Target, the MD-2-related lipid-recognition domain-containing protein from Rhabditida: MTNHLRIFIDLTSRLTRRVDDLTVEVSAFKRSKGWLGCGWVYLPSFALLNSDSICRNNPSCPLAPGRQIFELPVVPSTIFTRLLKLFHQEQDVYQFEFRLRRISRPFDDLFCLAVQTRLSI

Starting antibody Fv, with its heavy (HC) and light (LC) chains each numbered sequentially: VH: QVQLVQSGAEVKKPGASVKVSCKASGYTFSKNLMNWVRQAPGQGLEWMGWIIPALDYQNYAQKVQGRVTMTADTSTSTAYMDLRSLRSDDTAVYYCARTNMNFDGSGKYRMDVWGQGTTVTVSS VL: DIVMTQTPLSLSVTPGQPASISCKSSQSLSFISRPELLYWYLQKPGQPPQLLIYEVSNRFSGVPDRFSGSGSGTDFTLKISRVEAEDVGIYYCMQNYRDPATFGQGTKVEIK

Co-folded model of the target and the binder:
Amino acid sequence: MTNHLRIFIDLTSRLTRRVDDLTVEVSAFKRSKGWLGCGWVYLPSFALLNSDSICRNNPSCPLAPGRQIFELPVVPSTIFTRLLKLFHQEQDVYQFEFRLRRISRPFDDLFCLAVQTRLSI
Amino acid sequence: QVQLVQSGAEVKKPGASVKVSCKASGYTFSKNLMNWVRQAPGQGLEWMGWIIPALDYQNYAQKVQGRVTMTADTSTSTAYMDLRSLRSDDTAVYYCARTNMNFDGSGKYRMDVWGQGTTVTVSS
Amino acid sequence: DIVMTQTPLSLSVTPGQPASISCKSSQSLSFISRPELLYWYLQKPGQPPQLLIYEVSNRFSGVPDRFSGSGSGTDFTLKISRVEAEDVGIYYCMQNYRDPATFGQGTKVEIK
């Protein structure tokens, strides 16, 4: 069984054309129980979850104009899994932020999503 | 007490290489990020990259990609930065700096402890 | 890369008077439900940088309470309520929201 995370996004594209030059940037955080209360500690993902091949074999691509359900594939690298194993505890909760962009427009987010989850690793 | 002690100053010619060491003490070296940051004379700070010693995994700034190698020896708690094909604009003070990566939920991600700096001069 | 822009680049202050340094990022550092990864460093003459403020507004251990940080999004400020002789040096803001970590150009603070 792969560690493939399938994320389905209900999004509305403001683009006027179908596009498939898509990239995703991922940021990660871990829930903490600090002495000042609960918060999110930045967990460096070091670009290990980023991808510019999200349209490879993806039936949601090309991204069409308007409202749609878009599948965002996430395949953690082996190095990312090893990083998590250094400090992961069974009850840990994570937040991942996904920024969907065009490769041709790297500073213009099409979509931004935050996902909170536990992980089995 | 957390401490980072760097190797001494270096004078090099263009085209040569330099290897700066950074010996750490007072914390778990292998599980925390070691950054390298440089400062050219009269200039600001420039991040060069980091290493995660336990993983032997690095991320380099694009400007130095291909010329830099960052390594770590966990048995001696020492990080190394090797910069090759030196140019005159590589003249700088090179700092190692630890990023605290305490992931038990009580720590904060911050570059909090710095070495004393190593001056590298590249001149003809 | 996220560009960090400091103003002013130089500041002469009479001892005991306040000082204020602005730092602007080229991209928002703001995220829902988490602190912004914005930091302030002081580099005293002949010394390595030292951490003053982490995550916008938290003073690092041993930093006097005359130092305070504030801001959000793209606009951040470091304030020194009463400048002392030991505060002389170059102040840098830094973001670590995404690699590469980037520093502002620095603000030199001098006593007049």
């Amino acid at each position: 069984m792969t560690n493939h995370l399938r994320i389905f996004i209900d999004l509305t594209s403001r683009l006027t054309r179908r596009v498939d030059d898509l990239t995703v940037e991922v940021s990660a955080f871990k829930r903490s129980k600090g002495w000042l209360g609960c918060g999110w500690v930045y967990l460096p993902s070091f670009a290990l979850l980023n991808s510019d091949s999200i349209c490879r074999n993806n039936p949601s691509c090309p991204l069409a104009p308007g409202r749609q359900i878009f599948e965002l594939p996430v395949v953690p690298s082996t190095i990312f899994t090893r990083l998590l194993k250094l400090f992961h505890q069974e009850q840990d909760v994570y937040q991942f932020e996904f920024r969907l962009r065009r490769i041709s427009r790297p500073f213009d987010d099409l979509f931004c999503l935050a996902v909170q989850t536990r992980l089995s690793i | 007490q957390v401490q980072l002690v760097q190797s001494g100053a270096e004078v090099k010619k263009p085209g040569a290489s330099v290897k700066v060491s950074c010996k750490a003490s007072g914390y778990t070296f292998s599980k925390n990020l070691m950054n390298w940051v440089r400062q050219a004379p009269g200039q600001g700070l420039e991040w060069m990259g980091w290493i995660i010693p336990a993983l032997d995994y690095q991320n380099y700034a694009q400007k130095v990609q291909g010329r830099v190698t960052m390594t770590a020896d966990t048995s001696t708690s020492t990080a190394y930065m090797d910069l090759r094909s030196l140019r005159s604009d590589d003249t700088a003070v090179y700092y190692c700096a630890r990023t605290n990566m305490n992931f038990d939920g009580s720590g904060k991600y911050r570059m909090d402890v710095w070495g004393q700096g190593t001056t590298v001069t590249v001149s003809s | 890369d996220i560009v960090m822009t400091q103003t002013p680049l130089s500041l002469s202050v009479t001892p005991g008077q306040p000082a204020s340094i602005s730092c602007k990022s080229s991209q928002s550092l703001s995220f829902i439900s988490r602190p912004e990864l914005l930091y302030w460093y002081l580099q005293k003459p002949g010394q390595p940088p030292q951490l003053l403020i982490y995550e916008v507004s938290n003073r690092f251990s041993g930093v006097p309470d005359r130092f305070s940080g504030s801001g959000s999004g793209t606009d951040f400020t470091l304030k020194i309520s009463r400048v002392e002789a030991e505060d002389v040096g170059i102040y840098y803001c830094m973001q670590n929201y995404r690699d590469p970590a980037t520093f502002g150009q620095g603000t030199k603070v001098e006593i007049k």

Every structure and binding effect described here is computed, not measured.

## Variant 1

Would I regret ordering HC Y57V with LC F31R? Probably; predicted binding gets worse. In CDR-H2, the smaller valine keeps target I79 but no longer reaches L48. In CDR-L1, phenylalanine lies against target E97 and R99, whereas arginine moves to Y42, perhaps repelled by R99. The starting design remains the running best.

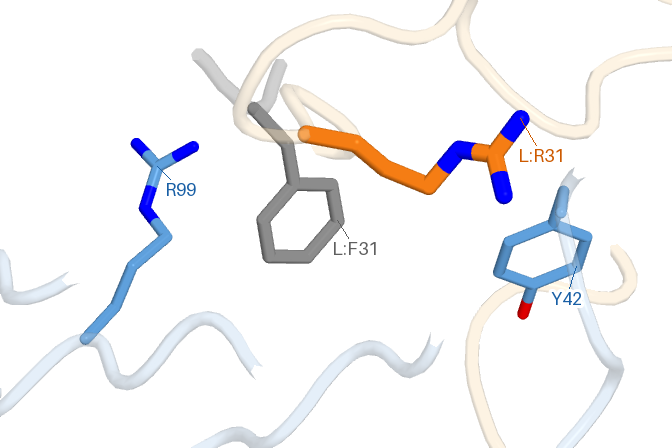
LC F31R near target Y42 and R99, with the old side chain gray, the new one orange and target residues blue. Each close-up shows one of several predicted models, with close polar atoms joined by dashes; the text follows the consensus of the predictions, so the two can differ.

## Variant 2

Would HC I52K with LC S33W and R34V compromise the binder's hold? Yes, the predicted hold is far weaker. Beforehand, HC I52 grazes target F46 and L83, LC S33 makes a backbone hydrogen bond with target W40, and LC R34 forms a salt bridge with target E97. The variant cannot be placed reliably, so a lost bridge and a lysine among nonpolar residues are only possible causes.

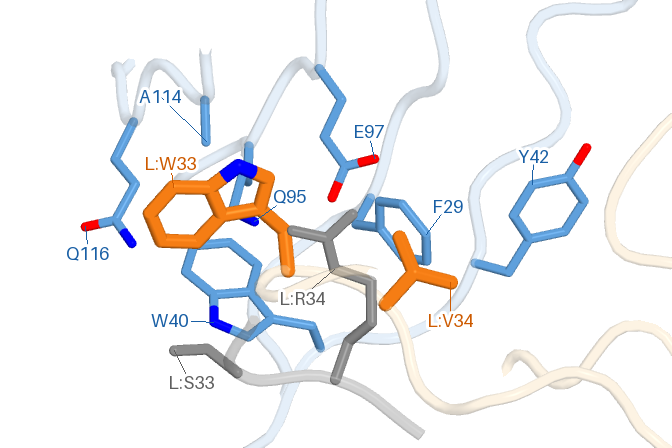
LC S33W and R34V with target F29, W40 and E97.

## Variant 3

Would HC S106P with LC D99V be preferred over the running best? Yes, it is predicted to bind better. In CDR-H3, proline rests against target W35, where serine has no stable contact. LC V99 gives up aspartate's faint contact with target F46, while HC D104 gains a salt bridge with target K30. Proline may steady its loop, though neither change is tested alone. Both carry forward.

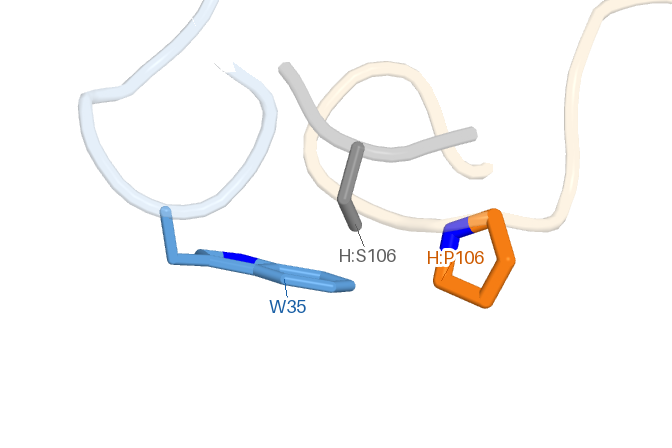
HC S106P beside target W35.

## Variant 4

What's the binding verdict on HC F103D and Y109V? Unfavorable: much weaker predicted binding. In CDR-H3, F103 nestles against target V41, L43, P44 and F87, and aspartate holds none of them. HC V109 keeps target P44 but loses Y42, and the binder shifts. This greasy surface probably suits a ring much better than a carboxylate.

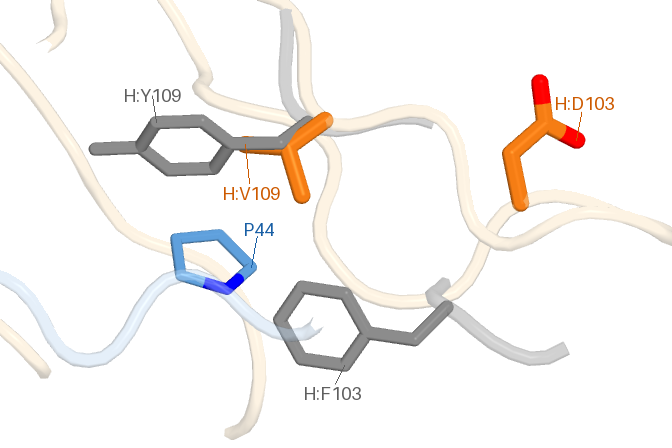
HC F103D and Y109V with target P44.

## Variant 5

Does binding go down after HC A54V with LC I32R and R98E? Yes, it is predicted to fall sharply. In the running best, HC A54 meets target L86, LC I32 lies against target E97, C112, L113 and A114, and LC R98 pairs with target E25. Glutamate could repel E25, but there is no dependable structure to confirm that.

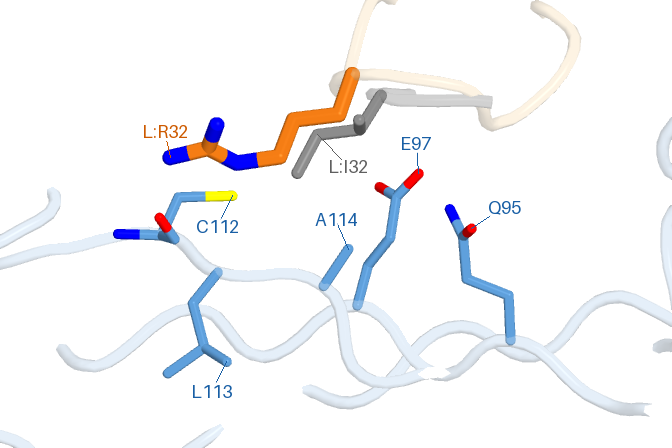
LC I32R with target E97, C112, L113 and A114.

## Variant 6

Would I regret ordering HC W50F with LC S33G and L37I? Probably; computed binding gets much worse. The binder shifts, and the smaller HC F50 meets target P44 instead of F46. LC G33 trades serine's hydrogen bonds with target Q95 and E97 for a backbone bond with Q116, while LC I37 moves from target Y42 to F29. HC L33 and M101 also lose target F46, suggesting that a shared anchor is disturbed.

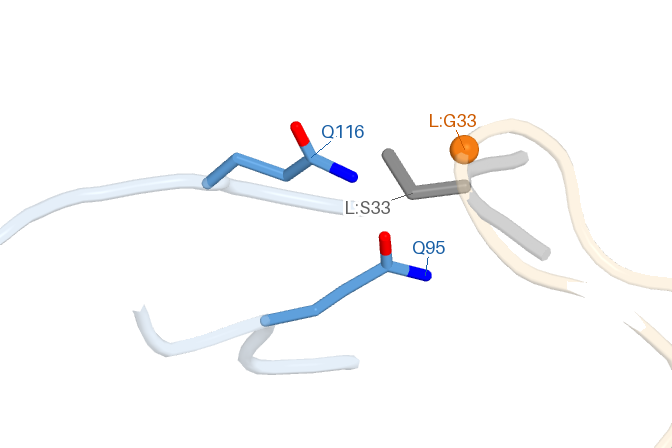
LC S33G with target Q95 and Q116.

## Variant 7

Would HC Y57F and F103M loosen the binder's hold? Yes, greatly, in the prediction. HC F57 keeps target L48 and I79 and adds F46. HC M103 keeps target L43 and F87 and adds K30, but loses V41 and P44. HC L33 and M101 again leave target F46. Flexible methionine may support this cluster less well than a flat ring.

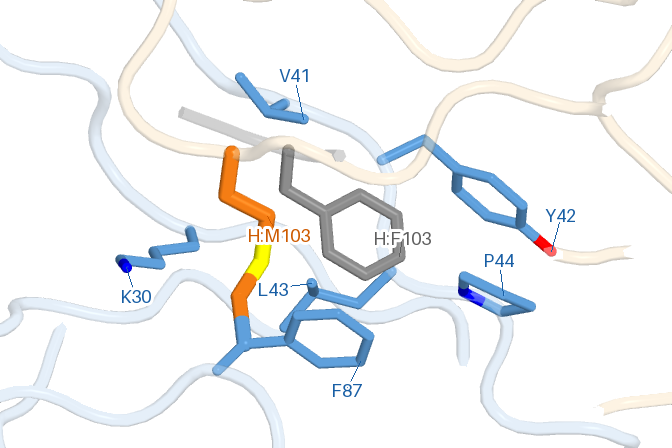
HC F103M among target K30, V41, L43, P44 and F87.

## Variant 8

Would LC I32R and L37K be preferred for engaging the target? No, the running best is predicted to bind better. LC R32 gains a salt bridge with target E97 but gives up C112, L113 and A114. LC K37 still meets target Y42, though HC Y109 loses it. The bridge apparently does not repay the lost packing and neighboring hydrogen bonds.

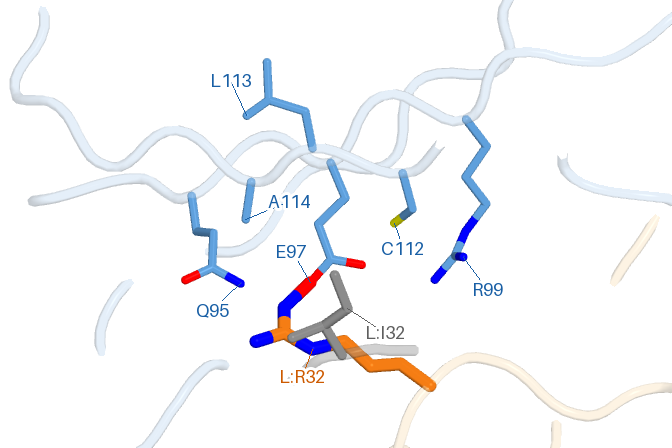
LC I32R near target E97, C112 and A114.

## Variant 9

What's the verdict on HC D104R and G105V? Indifferent: no real change in predicted binding. Arginine trades the salt bridge with target K30 for one with D92 and hydrogen-bonds to Q89 and the F87 backbone, but sits near K30's positive charge. Valine, like glycine, only skims the target. Gains and costs seem to cancel, and neither change is kept.

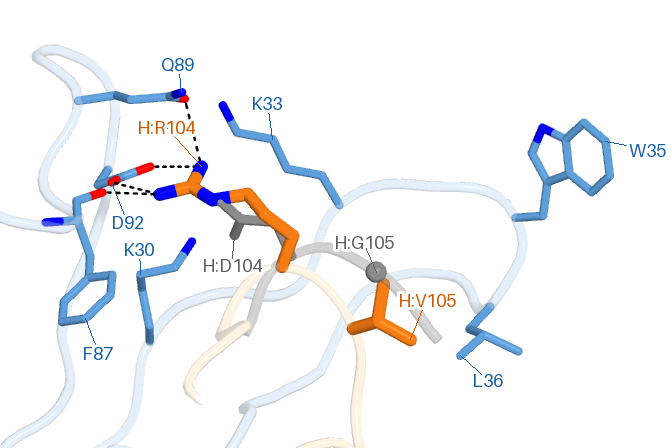
HC D104R and G105V with target K30, F87, Q89 and D92.

## Variant 10

Does binding drop after HC Y109S with LC I32K and Y97E? No, it is predicted to stay about level. HC S109 loses target Y42. LC K32 leaves the target's C112 patch for a salt bridge with target D109, and LC E97 replaces a hydrogen bond to target E25 with a like-charge encounter. The binder shifts, and new contacts, including a bridge from LC R34 to target E25, may compensate. The running best stands.

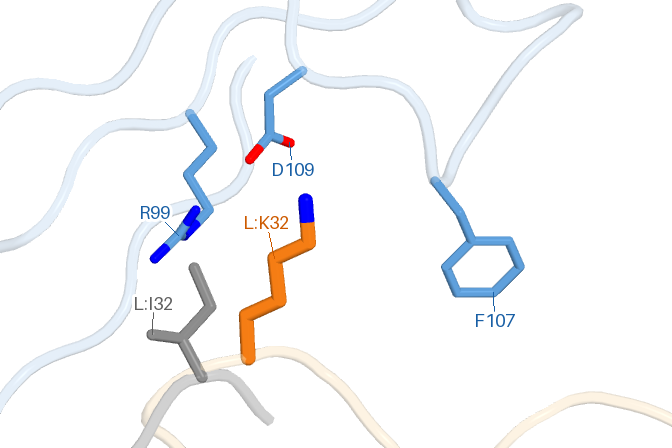
LC I32K with target R99, F107 and D109.

## Variant 11

Would I regret ordering HC L55T and D104N with LC L37D? Probably; expected binding is far worse. The changes remove a leucine lying against target R82, L83 and L86, the charge paired with target K30, and another leucine on target Y42. Polar replacements plausibly suit those leucine sites poorly, but the new arrangement is too uncertain to tell.

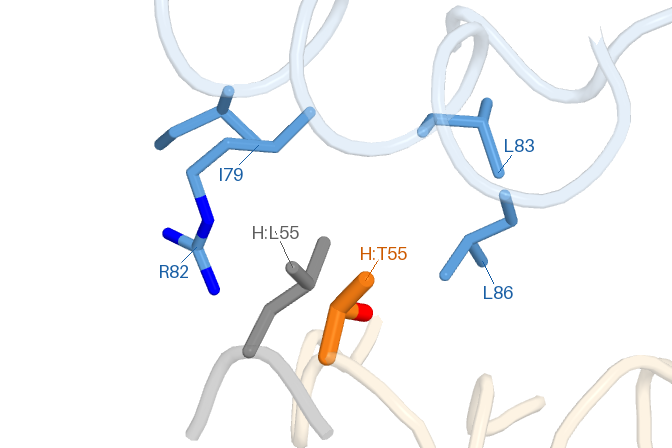
HC L55T with target I79, R82, L83 and L86.

## Variant 12

Would HC D104R and G105R with LC V99D compromise the hold? Unlikely; it is predicted to tighten. HC R104 gives up the bridge to target K30 and only brushes S32. HC R105 leans on target L36, which glycine hardly reaches, and HC P106 gains target V41. The restored LC D99 grazes target F46. Extra CDR-H3 packing may explain the gain, and all three changes carry forward.

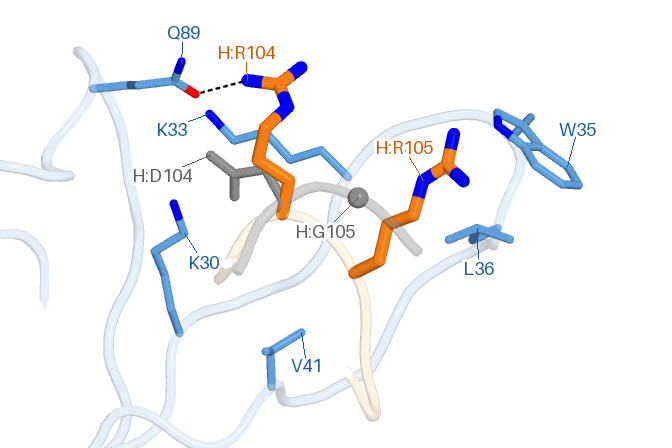
HC D104R and G105R near target K30, L36 and V41.

## Variant 13

Would HC I52F and Y57H with LC P100L be preferred over the running best? Yes, modelled binding is better. HC F52 extends isoleucine's contact with target F46 to L83, L86 and F87, plausibly filling a hydrophobic gap between loop and helix. HC H57 keeps target I79 and swaps L48 for F46. LC L100, like the proline it replaces, makes no lasting contact. The changes carry forward together.

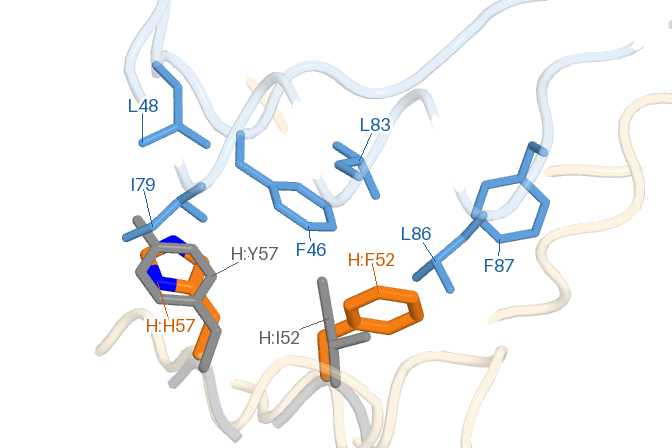
HC I52F and Y57H among target F46, I79, L83, L86 and F87.

## Variant 14

What's the verdict on HC F103W and Y109R with LC R34M? Unfavorable: far weaker predicted binding. HC W103 exchanges target V41 for L83. HC R109 loses target P44 but hydrogen-bonds to the Y42 backbone, and LC M34 gives up both packing and a hydrogen bond at target W40. HC M101 also loses target F87, perhaps displaced by the bulky tryptophan.

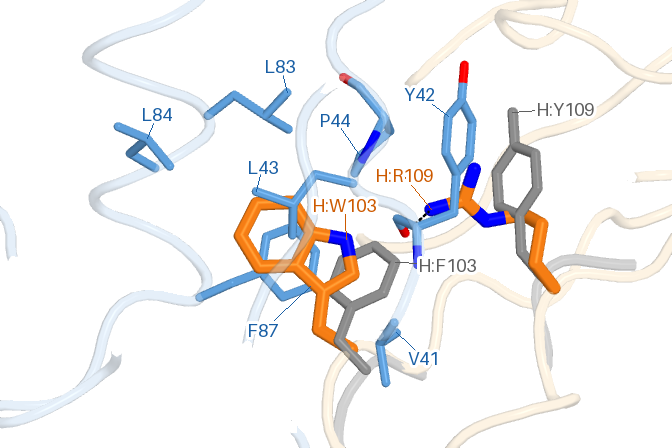
HC F103W and Y109R with target V41, Y42, P44, L83 and F87.

## Variant 15

Does binding go down after HC L55Q with LC F31Y and I32K? Yes, the predicted drop is large. In the running best, HC L55 rests on the target helix, LC F31 on target S27, F29 and Y42, and LC I32 on target E97 and C112. Added polarity may spoil this packing, though no trustworthy structure emerges to show how.

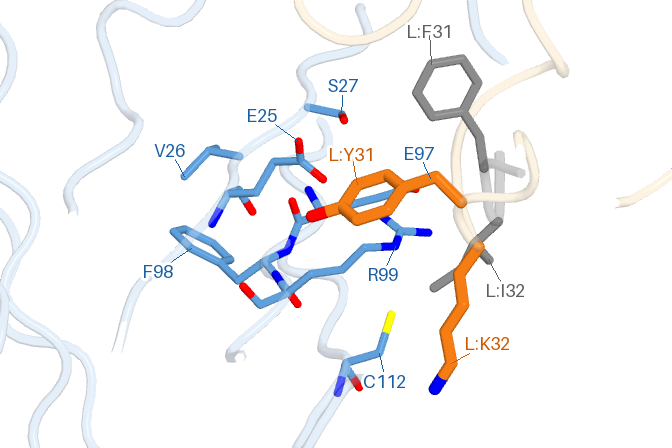
LC F31Y and I32K with target S27, E97, R99 and C112.

## Variant 16

Would I regret ordering HC R104K and Y109W with LC F31M? Probably; predicted binding gets worse. HC K104 stays peripheral, and HC W109 keeps tyrosine's contacts with target Y42 and P44. LC M31 loses target S27, and LC D99 stops packing against target Y42. These modest differences do not clearly explain the decline.

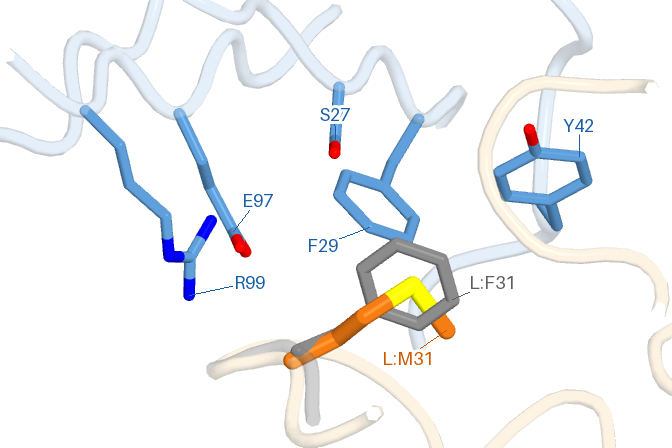
LC F31M near target S27, F29 and Y42.

## What this target wants

Variant 13 is the overall best and is predicted to bind far better than the start. It carries HC I52F, Y57H, D104R, G105R and S106P, plus LC P100L.

Final sequences: VH: QVQLVQSGAEVKKPGASVKVSCKASGYTFSKNLMNWVRQAPGQGLEWMGWIFPALDHQNYAQKVQGRVTMTADTSTSTAYMDLRSLRSDDTAVYYCARTNMNFRRPGKYRMDVWGQGTTVTVSS VL: DIVMTQTPLSLSVTPGQPASISCKSSQSLSFISRPELLYWYLQKPGQPPQLLIYEVSNRFSGVPDRFSGSGSGTDFTLKISRVEAEDVGIYYCMQNYRDLATFGQGTKVEIK

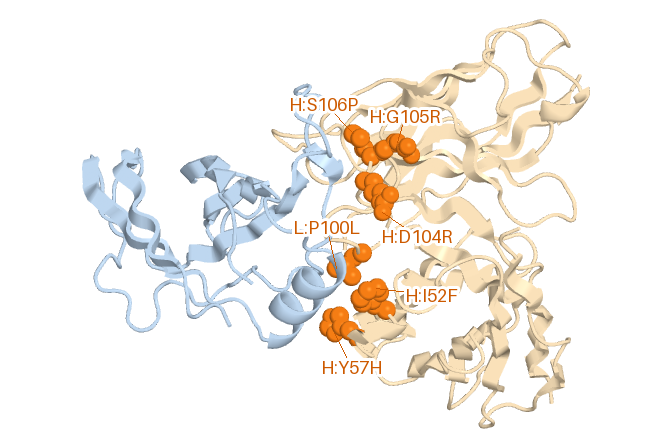
The final complex, with the target pale blue, the binder pale orange and side chains that differ from the start as orange spheres.

The predictions favor hydrophobic and aromatic cover over target V41 to F46 and the helix from I79 to F87. HC L33, W50, F52, H57 and M101 surround target F46, HC L55 lies along the helix, and HC F103 spans target P44 and F87. At the edge of CDR-H3, they favor HC P106 and accommodate arginines at HC 104 and 105.

On the target's strands, they favor packing mixed with polar bonds: an aromatic LC F31 and a nonpolar LC L37 on target Y42, LC I32 against target C112, a small hydrogen-bonding LC S33 by target Q95 and E97, LC R34 on target W40, and a positive LC R98 at target E25.

Because the changes come in groups, advice on single positions is inference. The predictions argue against replacing HC F103, even with methionine or tryptophan, against polar residues at HC 55 or LC 37, and against disturbing LC F31, S33 or R34. Replacing HC Y109 or LC I32 at best breaks even. Overall, they favor extending the nonpolar packing over trading it for a new salt bridge.